# Mutating a minibinder against a bacterial thioesterase domain-containing protein

The target is a thioesterase domain-containing protein from bacteria.

Target sequence: MNDADTRLVSVLDSIPYARFLGIKAELAGDEMTAVLPFAQHIVGNPMLPAIHGGVLGAFMEMTALAQLSVAAPMKRQPRTIDVSIEYLRSGRPQTTYARASIKKLGRRIANVHVEAWQETRSAPIATLRGLFLVAPSED

Starting binder: MKYRTVTLTLGDETIELLVPESAKAGSDYGDLADSFAEEFHGAIDVSEEELFALYAEAKRQYDEQVAAQ

This is the structural model for those sequences.
């Protein structure tokens, strides 16, 4: 298991809400895909079953944090400064996926964009743009 | 392209952020975040508390300019 795989497992284990939601992450080469399994407790209104927007937002934010930890070893966990989220489509009661794209990774701040989808990546259900405080290790 | 200017103070220095005016209507902190990251991504002389405060002030000025449109 390489250093990036080790950091990914460590960061997900360190977030209680990620464990509660059952969030997994899969590395395929240098691409990380985060996976939110469906469970009834993430539905906002049981009469109109759709994934709660707050759960989707948290999922995308945790995806960004995980991607930063995969990209570089950190002296400490990255911290969120701000996020801006667009909800494009209702999340159906099914598995949700997300990928993050690091737009800038500096010594103090990172800018990360996230897309979440269910059926096809070309039709995302939500997006996030975020600003994060980072502390990459020097080596 | 048109820009909004956010003016921040750090100690005795004045720092100007040029934030592109998005074609999208309404407030969009994504452009602000991008400009803030370009300026401060390597600011090792600034404490974490100062970075949070600078961003909060940038956001306040941004909101004022958007509301004035």
């Amino acid at each position: 298991m390489n250093d990036a795989d080790t950091r990914l497992v460590s960061v997900l284990d360190s977030i209680p809400y990620a464990r509660f939601l059952g969030i997994k992450a899969e590395l395929a080469g240098d691409e990380m895909t985060a996976v939110l399994p469906f469970a009834q407790h993430i539905v906002g209104n049981p009469m109109l079953p759709a994934i709660h927007g707050g759960v989707l937002g948290a999922f995308m934010e945790m995806t960004a944090l995980a991607q930063l930890s995969v990209a570089a070893p950190m002296k400490r966990q990255p911290r969120t400064i701000d996020v801006s989220i667009e909800y494009l489509r209702s999340g159906r009661p099914q598995t949700t996926y997300a990928r993050a794209s690091i737009k800038k990774l500096g010594r103090r701040i990172a800018n990360v964009h996230v897309e979440a989808w269910q059926e096809t990546r070309s039709a995302p259900i939500a997006t996030l743009r975020g600003l994060f405080l980072v502390a990459p290790s020097e080596d | 392209m048109k820009y909004r200017t956010v003016t921040l103070t750090l100690g005795d220095e004045t720092i100007e952020l040029l934030v592109p005016e998005s074609a999208k209507a309404g407030s969009d902190y994504g452009d602000l975040a991008d400009s803030f990251a370009e300026e401060f991504h390597g600011a090792i002389d600034v404490s974490e508390e100062e970075l949070f405060a600078l961003y909060a002030e940038a956001k306040r000025q941004y909101d004022e300019q958007v509301a004035a449109q």

Every structure and binding outcome here comes from prediction rather than measurement.

## Trp for Glu38, Gln for Glu48

Prediction places the mutant with tryptophan in place of Glu38 and glutamine in place of Glu48 far below the starting design, which remains the incumbent, the best so far. Glu38 forms a salt bridge with target Lys104, and Glu48 with target Arg76 and Arg79. The mutant has no reliable bound structure, plausibly because it removes acids facing basic patches, though either mutation could be responsible.

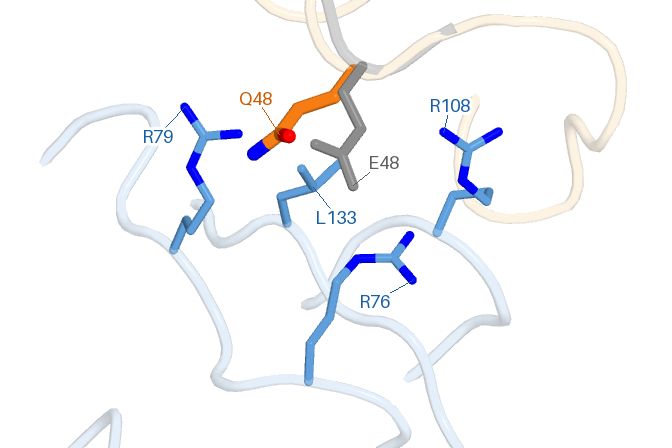
Glutamine in place of Glu48, overlaid on the earlier pose near target Arg76, Arg79 and Arg108, with the old side chain gray, the new orange and target residues blue. In every panel, a dashed line is a polar contact in that particular model; the discussion ignores those that don't recur across predictions.

## Trp for Asp31, Gln for His41 and Val46, Lys for Tyr55

Combining tryptophan in place of Asp31, glutamine in place of both His41 and Val46, and lysine in place of Tyr55 sharply reduces predicted affinity. In the incumbent, Asp31 pairs with target Arg129, His41 and Val46 make backbone hydrogen bonds to the target's Arg107–Ile109 stretch, and Tyr55 rests on target strands. The mutant cannot be placed confidently, and no single cause can be picked out.

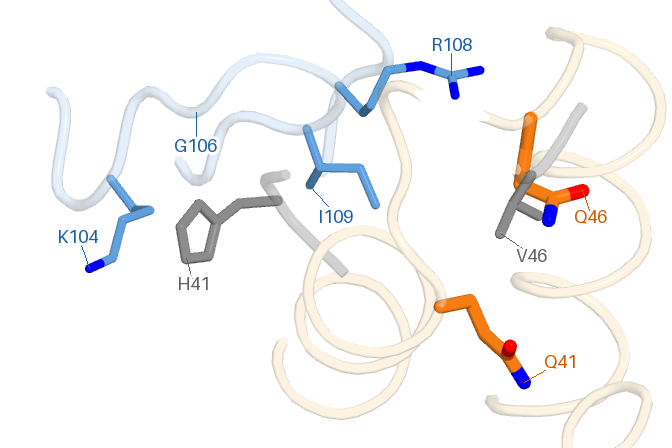
Glutamines in place of His41 and Val46, overlaid on the earlier pose near target Lys104, Gly106, Arg108 and Ile109.

## Arg for Tyr55

The binder with arginine in place of Tyr55 is predicted to underperform the incumbent badly. The tyrosine lies against target Ile81, Asp82 and Leu131 and hydrogen-bonds to that aspartate. Arginine could in principle pair with the acid, yet no convincing complex emerges, suggesting that this partly nonpolar patch prefers a ring to a charge.

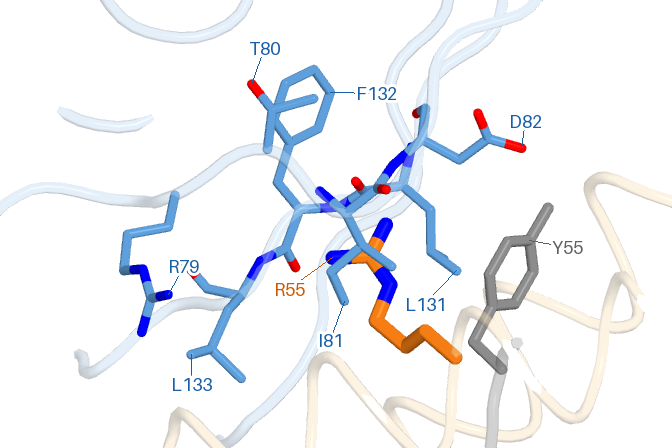
Arginine in place of Tyr55, overlaid on the earlier pose near target Ile81, Asp82 and Leu131.

## Gln for Phe36

In this binder, glutamine in place of Phe36 greatly reduces predicted binding. Phe36 covers target Ile109 and Leu131, both hydrophobic. A polar amide probably shields them poorly, and the mutant's position on the target becomes uncertain.

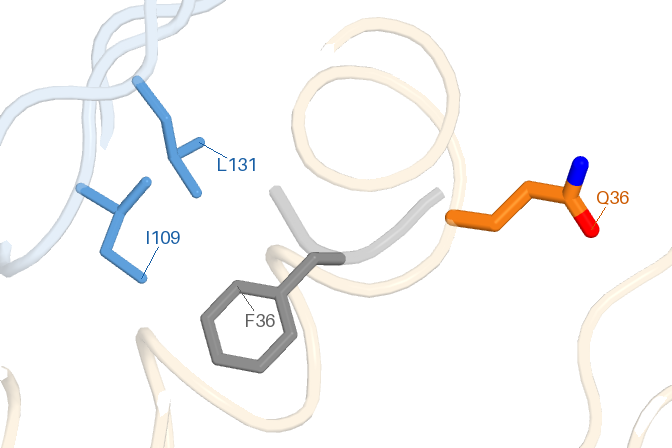
Glutamine in place of Phe36, overlaid on the earlier pose near target Ile109 and Leu131.

## Gly for Leu51

With glycine in place of Leu51, the binder is expected to hold the target far more loosely than the incumbent does. Leu51 leans on target Arg108, whose long side chain offers nonpolar surface as well as charge. Glycine removes that packing and may destabilize the binder's second helix; either could explain the lack of a dependable pose.

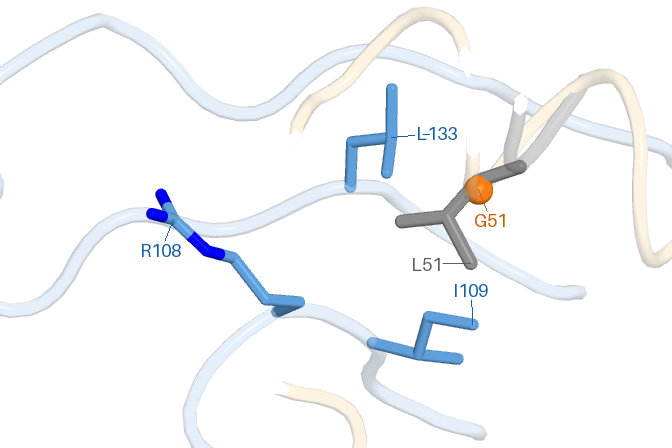
Glycine in place of Leu51, near target Arg108, Ile109 and Leu133.

## His for Tyr29, Leu for Asp31

Prediction places the mutant with histidine in place of Tyr29 and leucine in place of Asp31 above the incumbent, so both mutations carry forward. Position 29 only grazes target Asp82 and Ser84, before and after. Position 31 trades its salt bridge with target Arg129 for a faint contact. These contacts do not explain the gain, but that bridge appears dispensable.

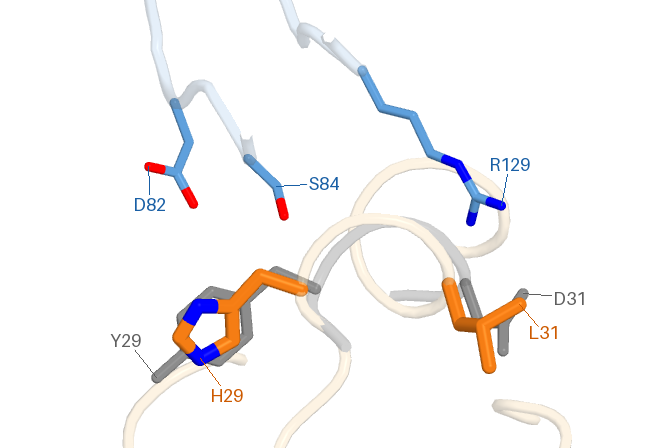
Histidine in place of Tyr29 and leucine in place of Asp31, near target Asp82, Ser84 and Arg129.

## Asn for His29

In the modelled complex, asparagine in place of His29 lowers affinity. Asn29 gains a hydrogen bond to target Ser84, and binder Asp34 gains a salt bridge to target Arg129. However, binder Asp28 and Lys59 lose their bridges to target Arg129 and Asp82, respectively. Those losses elsewhere may outweigh the new bonds.

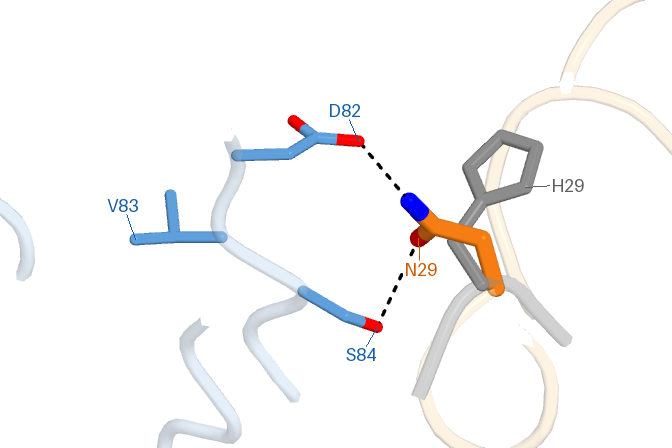
Asparagine in place of His29, near target Asp82, Val83 and Ser84.

## Ala for Gly30, Val for Ile44, Asp for Glu48, Phe for Leu51

The binder with alanine in place of Gly30, valine in place of Ile44, aspartate in place of Glu48 and phenylalanine in place of Leu51 falls far short of the incumbent in predicted binding. Beforehand, Gly30 skims target Ser84 and Arg129, Ile44 and Leu51 lie against target Arg107 and Arg108, and Glu48 bridges target Arg76 and Arg79. Each mutation is chemically modest, but together they leave no trustworthy pose from which to assign blame.

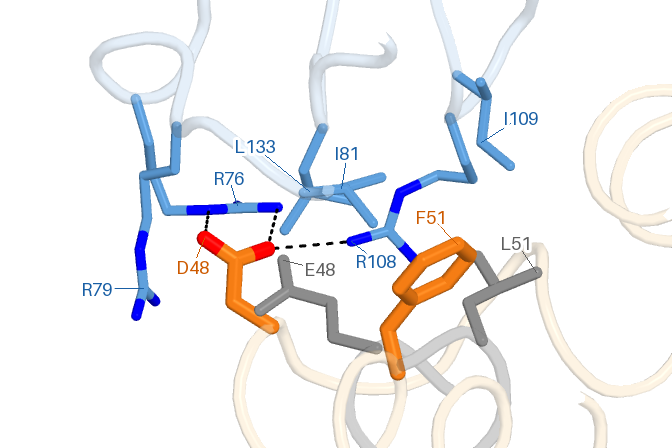
Aspartate in place of Glu48 and phenylalanine in place of Leu51, near target Arg76, Arg79, Arg108 and Leu133.

## Phe for Leu31

Here, phenylalanine in place of Leu31 reduces computed binding. Both side chains merely brush target Arg129, so the ring adds no real packing. Binder Asp28 now sits near target Glu86, and repulsion between the acids may contribute.

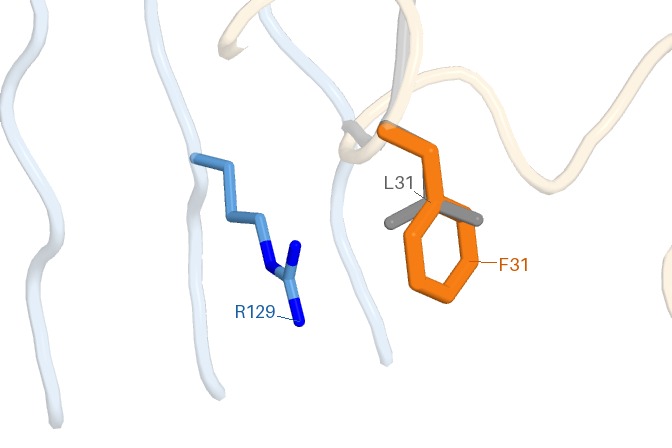
Phenylalanine in place of Leu31, beside target Arg129.

## Val for Ala37, Ile for His41

With valine in place of Ala37 and isoleucine in place of His41, the binder's predicted hold is much looser than the incumbent's. Val37 extends its packing from target Asn111 to Lys104 and Leu131. Ile41 still meets target Lys104 and Gly106 but loses the backbone hydrogen bonds to target Arg107, Arg108 and Ile109, while binder Ala43 loses its bond to target Arg108. Extra packing apparently cannot compensate for disrupted backbone pairing, whichever mutation causes it.

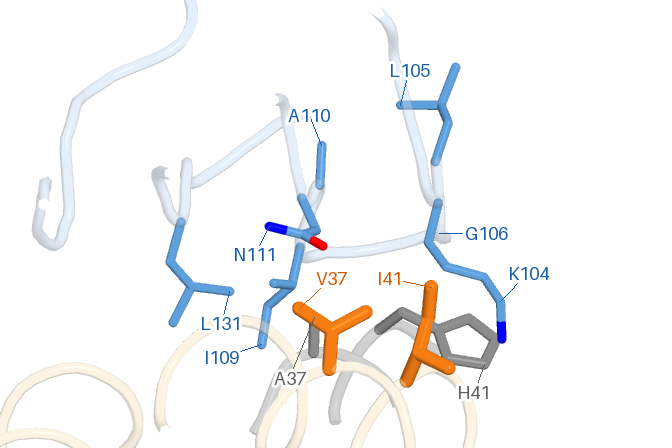
Isoleucine in place of His41 and valine in place of Ala37, near target Lys104, Gly106, Ile109 and Asn111.

## Val for Asp34 and Phe40

Prediction puts the mutant with valine in place of both Asp34 and Phe40 far below the incumbent. Asp34 hydrogen-bonds to target Asn111 and His113, which a valine side chain cannot do. Phe40 hardly reaches target Arg108 and Ile109, though it might support the binder's fold. Without a reliable complex, both explanations remain open.

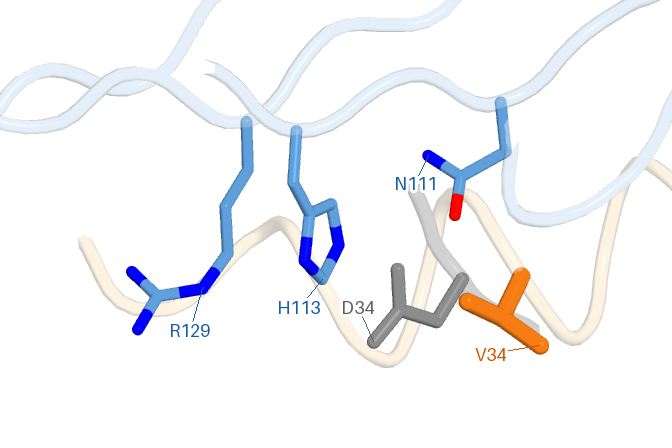
Valine in place of Asp34, near target Asn111, His113 and Arg129.

## Tyr for Leu31

In the modelled complex, tyrosine in place of Leu31 is an affinity-reducing change. Contact with target Arg129 stays marginal, while binder Asp28 loses its bridge to that arginine and approaches the like-charged target Glu86. Both aromatic replacements bring these acids together, suggesting an indirect cost of bulk here.

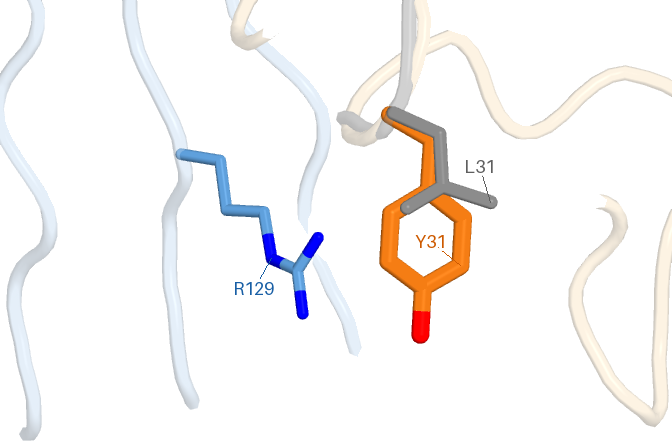
Tyrosine in place of Leu31, beside target Arg129.

## Gln for Asp28, Lys for Phe36, His for Tyr55, Ala for Lys59

The binder with glutamine in place of Asp28, lysine in place of Phe36, histidine in place of Tyr55 and alanine in place of Lys59 is predicted to trail the incumbent by a wide margin. The mutations remove charges that pair with target Arg129 and Asp82 and replace both rings covering target Leu131. No clear binding mode results. The earlier single mutants make positions 36 and 55 likely contributors.

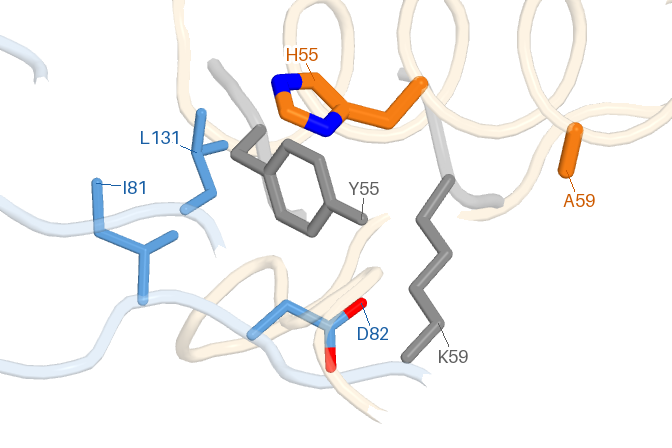
Histidine in place of Tyr55 and alanine in place of Lys59, overlaid on the earlier pose near target Ile81, Asp82 and Leu131.

## Asp for Glu48

On its own, aspartate in place of Glu48 boosts predicted binding and joins the incumbent. The shorter acid keeps its bridge to target Arg76 and its packing against target Leu133, but switches its other bridge from target Arg79 to Arg108, perhaps a better geometric fit. The earlier loss involving Asp48 therefore probably arises from its companion mutations or their combination.

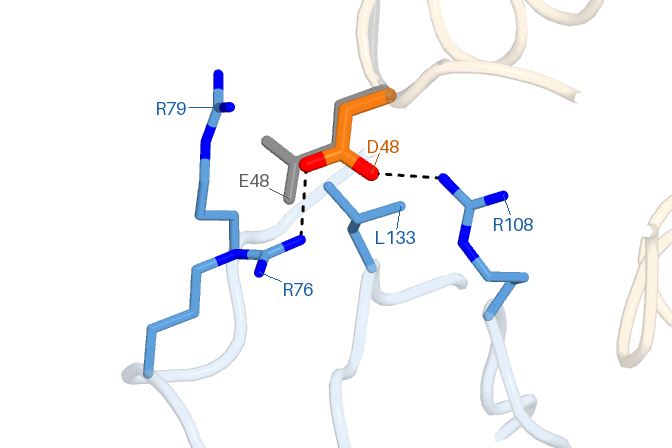
Aspartate in place of Glu48, near target Arg76, Arg79, Arg108 and Leu133.

## Asn for Asp28, Asp for Gly42 and Ile44, Val for Phe52

With asparagine in place of Asp28, aspartate in place of both Gly42 and Ile44, and valine in place of Phe52, the binder is predicted to hold on more tightly than the incumbent does. All four carry forward.

Both new aspartates form salt bridges with target Arg107, which these positions previously only grazed, and Asp42 adds packing and hydrogen bonds there. Asn28 gives up the bridge to target Arg129, and Val52 loses the ring's packing against target Arg79 and Ile81. Binder Leu51 and Lys59 gain packing against target Leu133 and Asp82, while binder Tyr55 loses its hydrogen bond. Engaging target Arg107 plausibly outweighs the losses, although no mutation is tested alone.

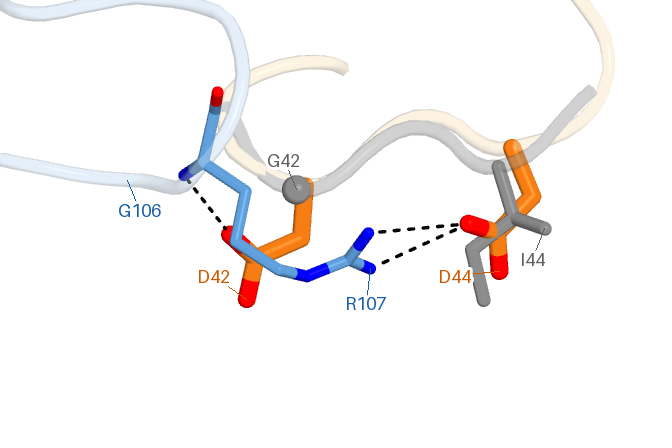
Aspartates in place of Gly42 and Ile44, near target Gly106 and Arg107.

## Asn for His29, Gly for Ala37, His for Phe40, Phe for His41

Prediction ranks the mutant with asparagine in place of His29, glycine in place of Ala37, histidine in place of Phe40 and phenylalanine in place of His41 far below the incumbent. His29 and Phe40 contact the target only lightly, whereas Ala37 sits against target Asn111 and His41 supplies backbone pairing. Glycine may loosen the helix and phenylalanine may disturb the loop, but the mutant's placement is too uncertain to tell.

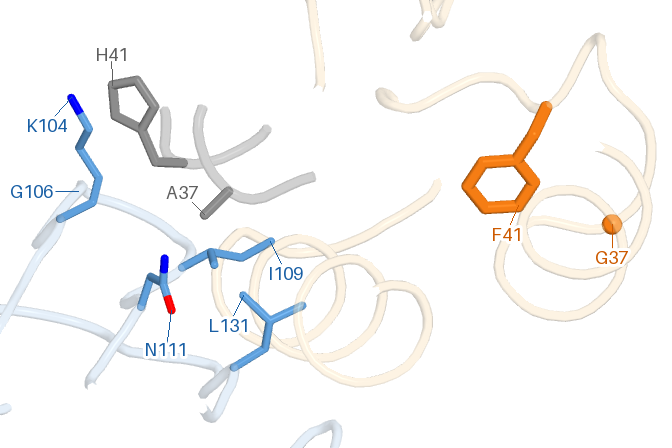
Phenylalanine in place of His41 and glycine in place of Ala37, overlaid on the earlier pose near target Lys104, Gly106, Ile109 and Asn111.

## Glu for Leu18, Thr for Ala33

In the modelled complex, glutamate in place of Leu18 with threonine in place of Ala33 is roughly affinity-neutral, so the incumbent stays. Position 18 makes no consistent target contact, and Thr33 rests on target Leu131 as alanine does. Contacts shift elsewhere, including a new bridge from binder Glu49 to target Arg79, without evident net benefit.

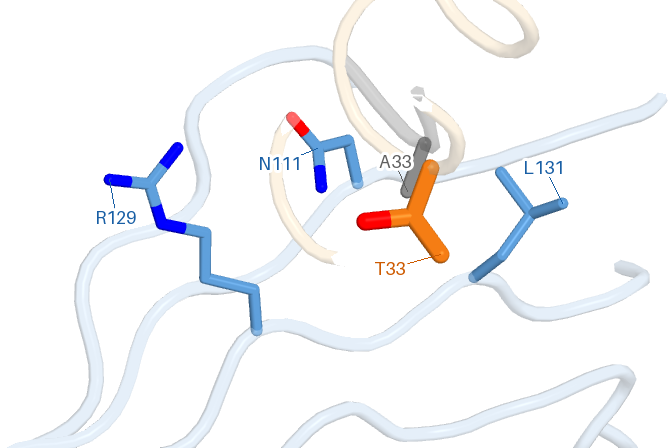
Threonine in place of Ala33, near target Asn111, Arg129 and Leu131.

## What the predictions favor

The best design carries Asn28, His29, Leu31, Asp42, Asp44, Asp48 and Val52. It has a confidently modelled interface and is predicted to bind far better than the start.

Final binder: MKYRTVTLTLGDETIELLVPESAKAGSNHGLLADSFAEEFHDADDVSDEELVALYAEAKRQYDEQVAAQ

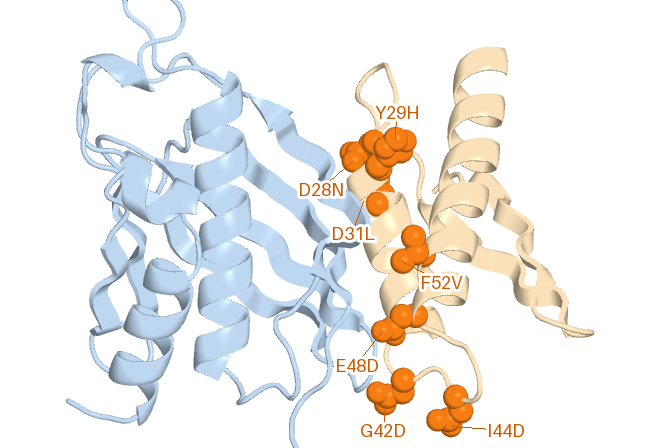
The final complex, with the target pale blue, the binder pale orange and side chains that differ from the start as orange spheres.

The predictions favor a hydrophobic center, with binder Phe36, Leu51 and Tyr55 covering target Ile81, Ile109, Leu131 and Leu133. Beside it, they favor keeping His41 and the binder loop's backbone bonds to target Arg107–Ile109.

Around that center, they favor acids facing the target's basic residues: Asp34 at target Arg129 (also bonding to Asn111 and His113), Glu38 at target Lys104, Asp42 and Asp44 at target Arg107, and the short Asp48 at target Arg76 and Arg108. Binder Lys24 and Lys59 complement target Glu86 and Asp82.

They disfavor glutamine at binder position 36, glycine at 51, arginine at 55, asparagine in place of His29, and phenylalanine or tyrosine in place of Leu31. Every mutant that replaces His41 also fares much worse in prediction, though always alongside other mutations.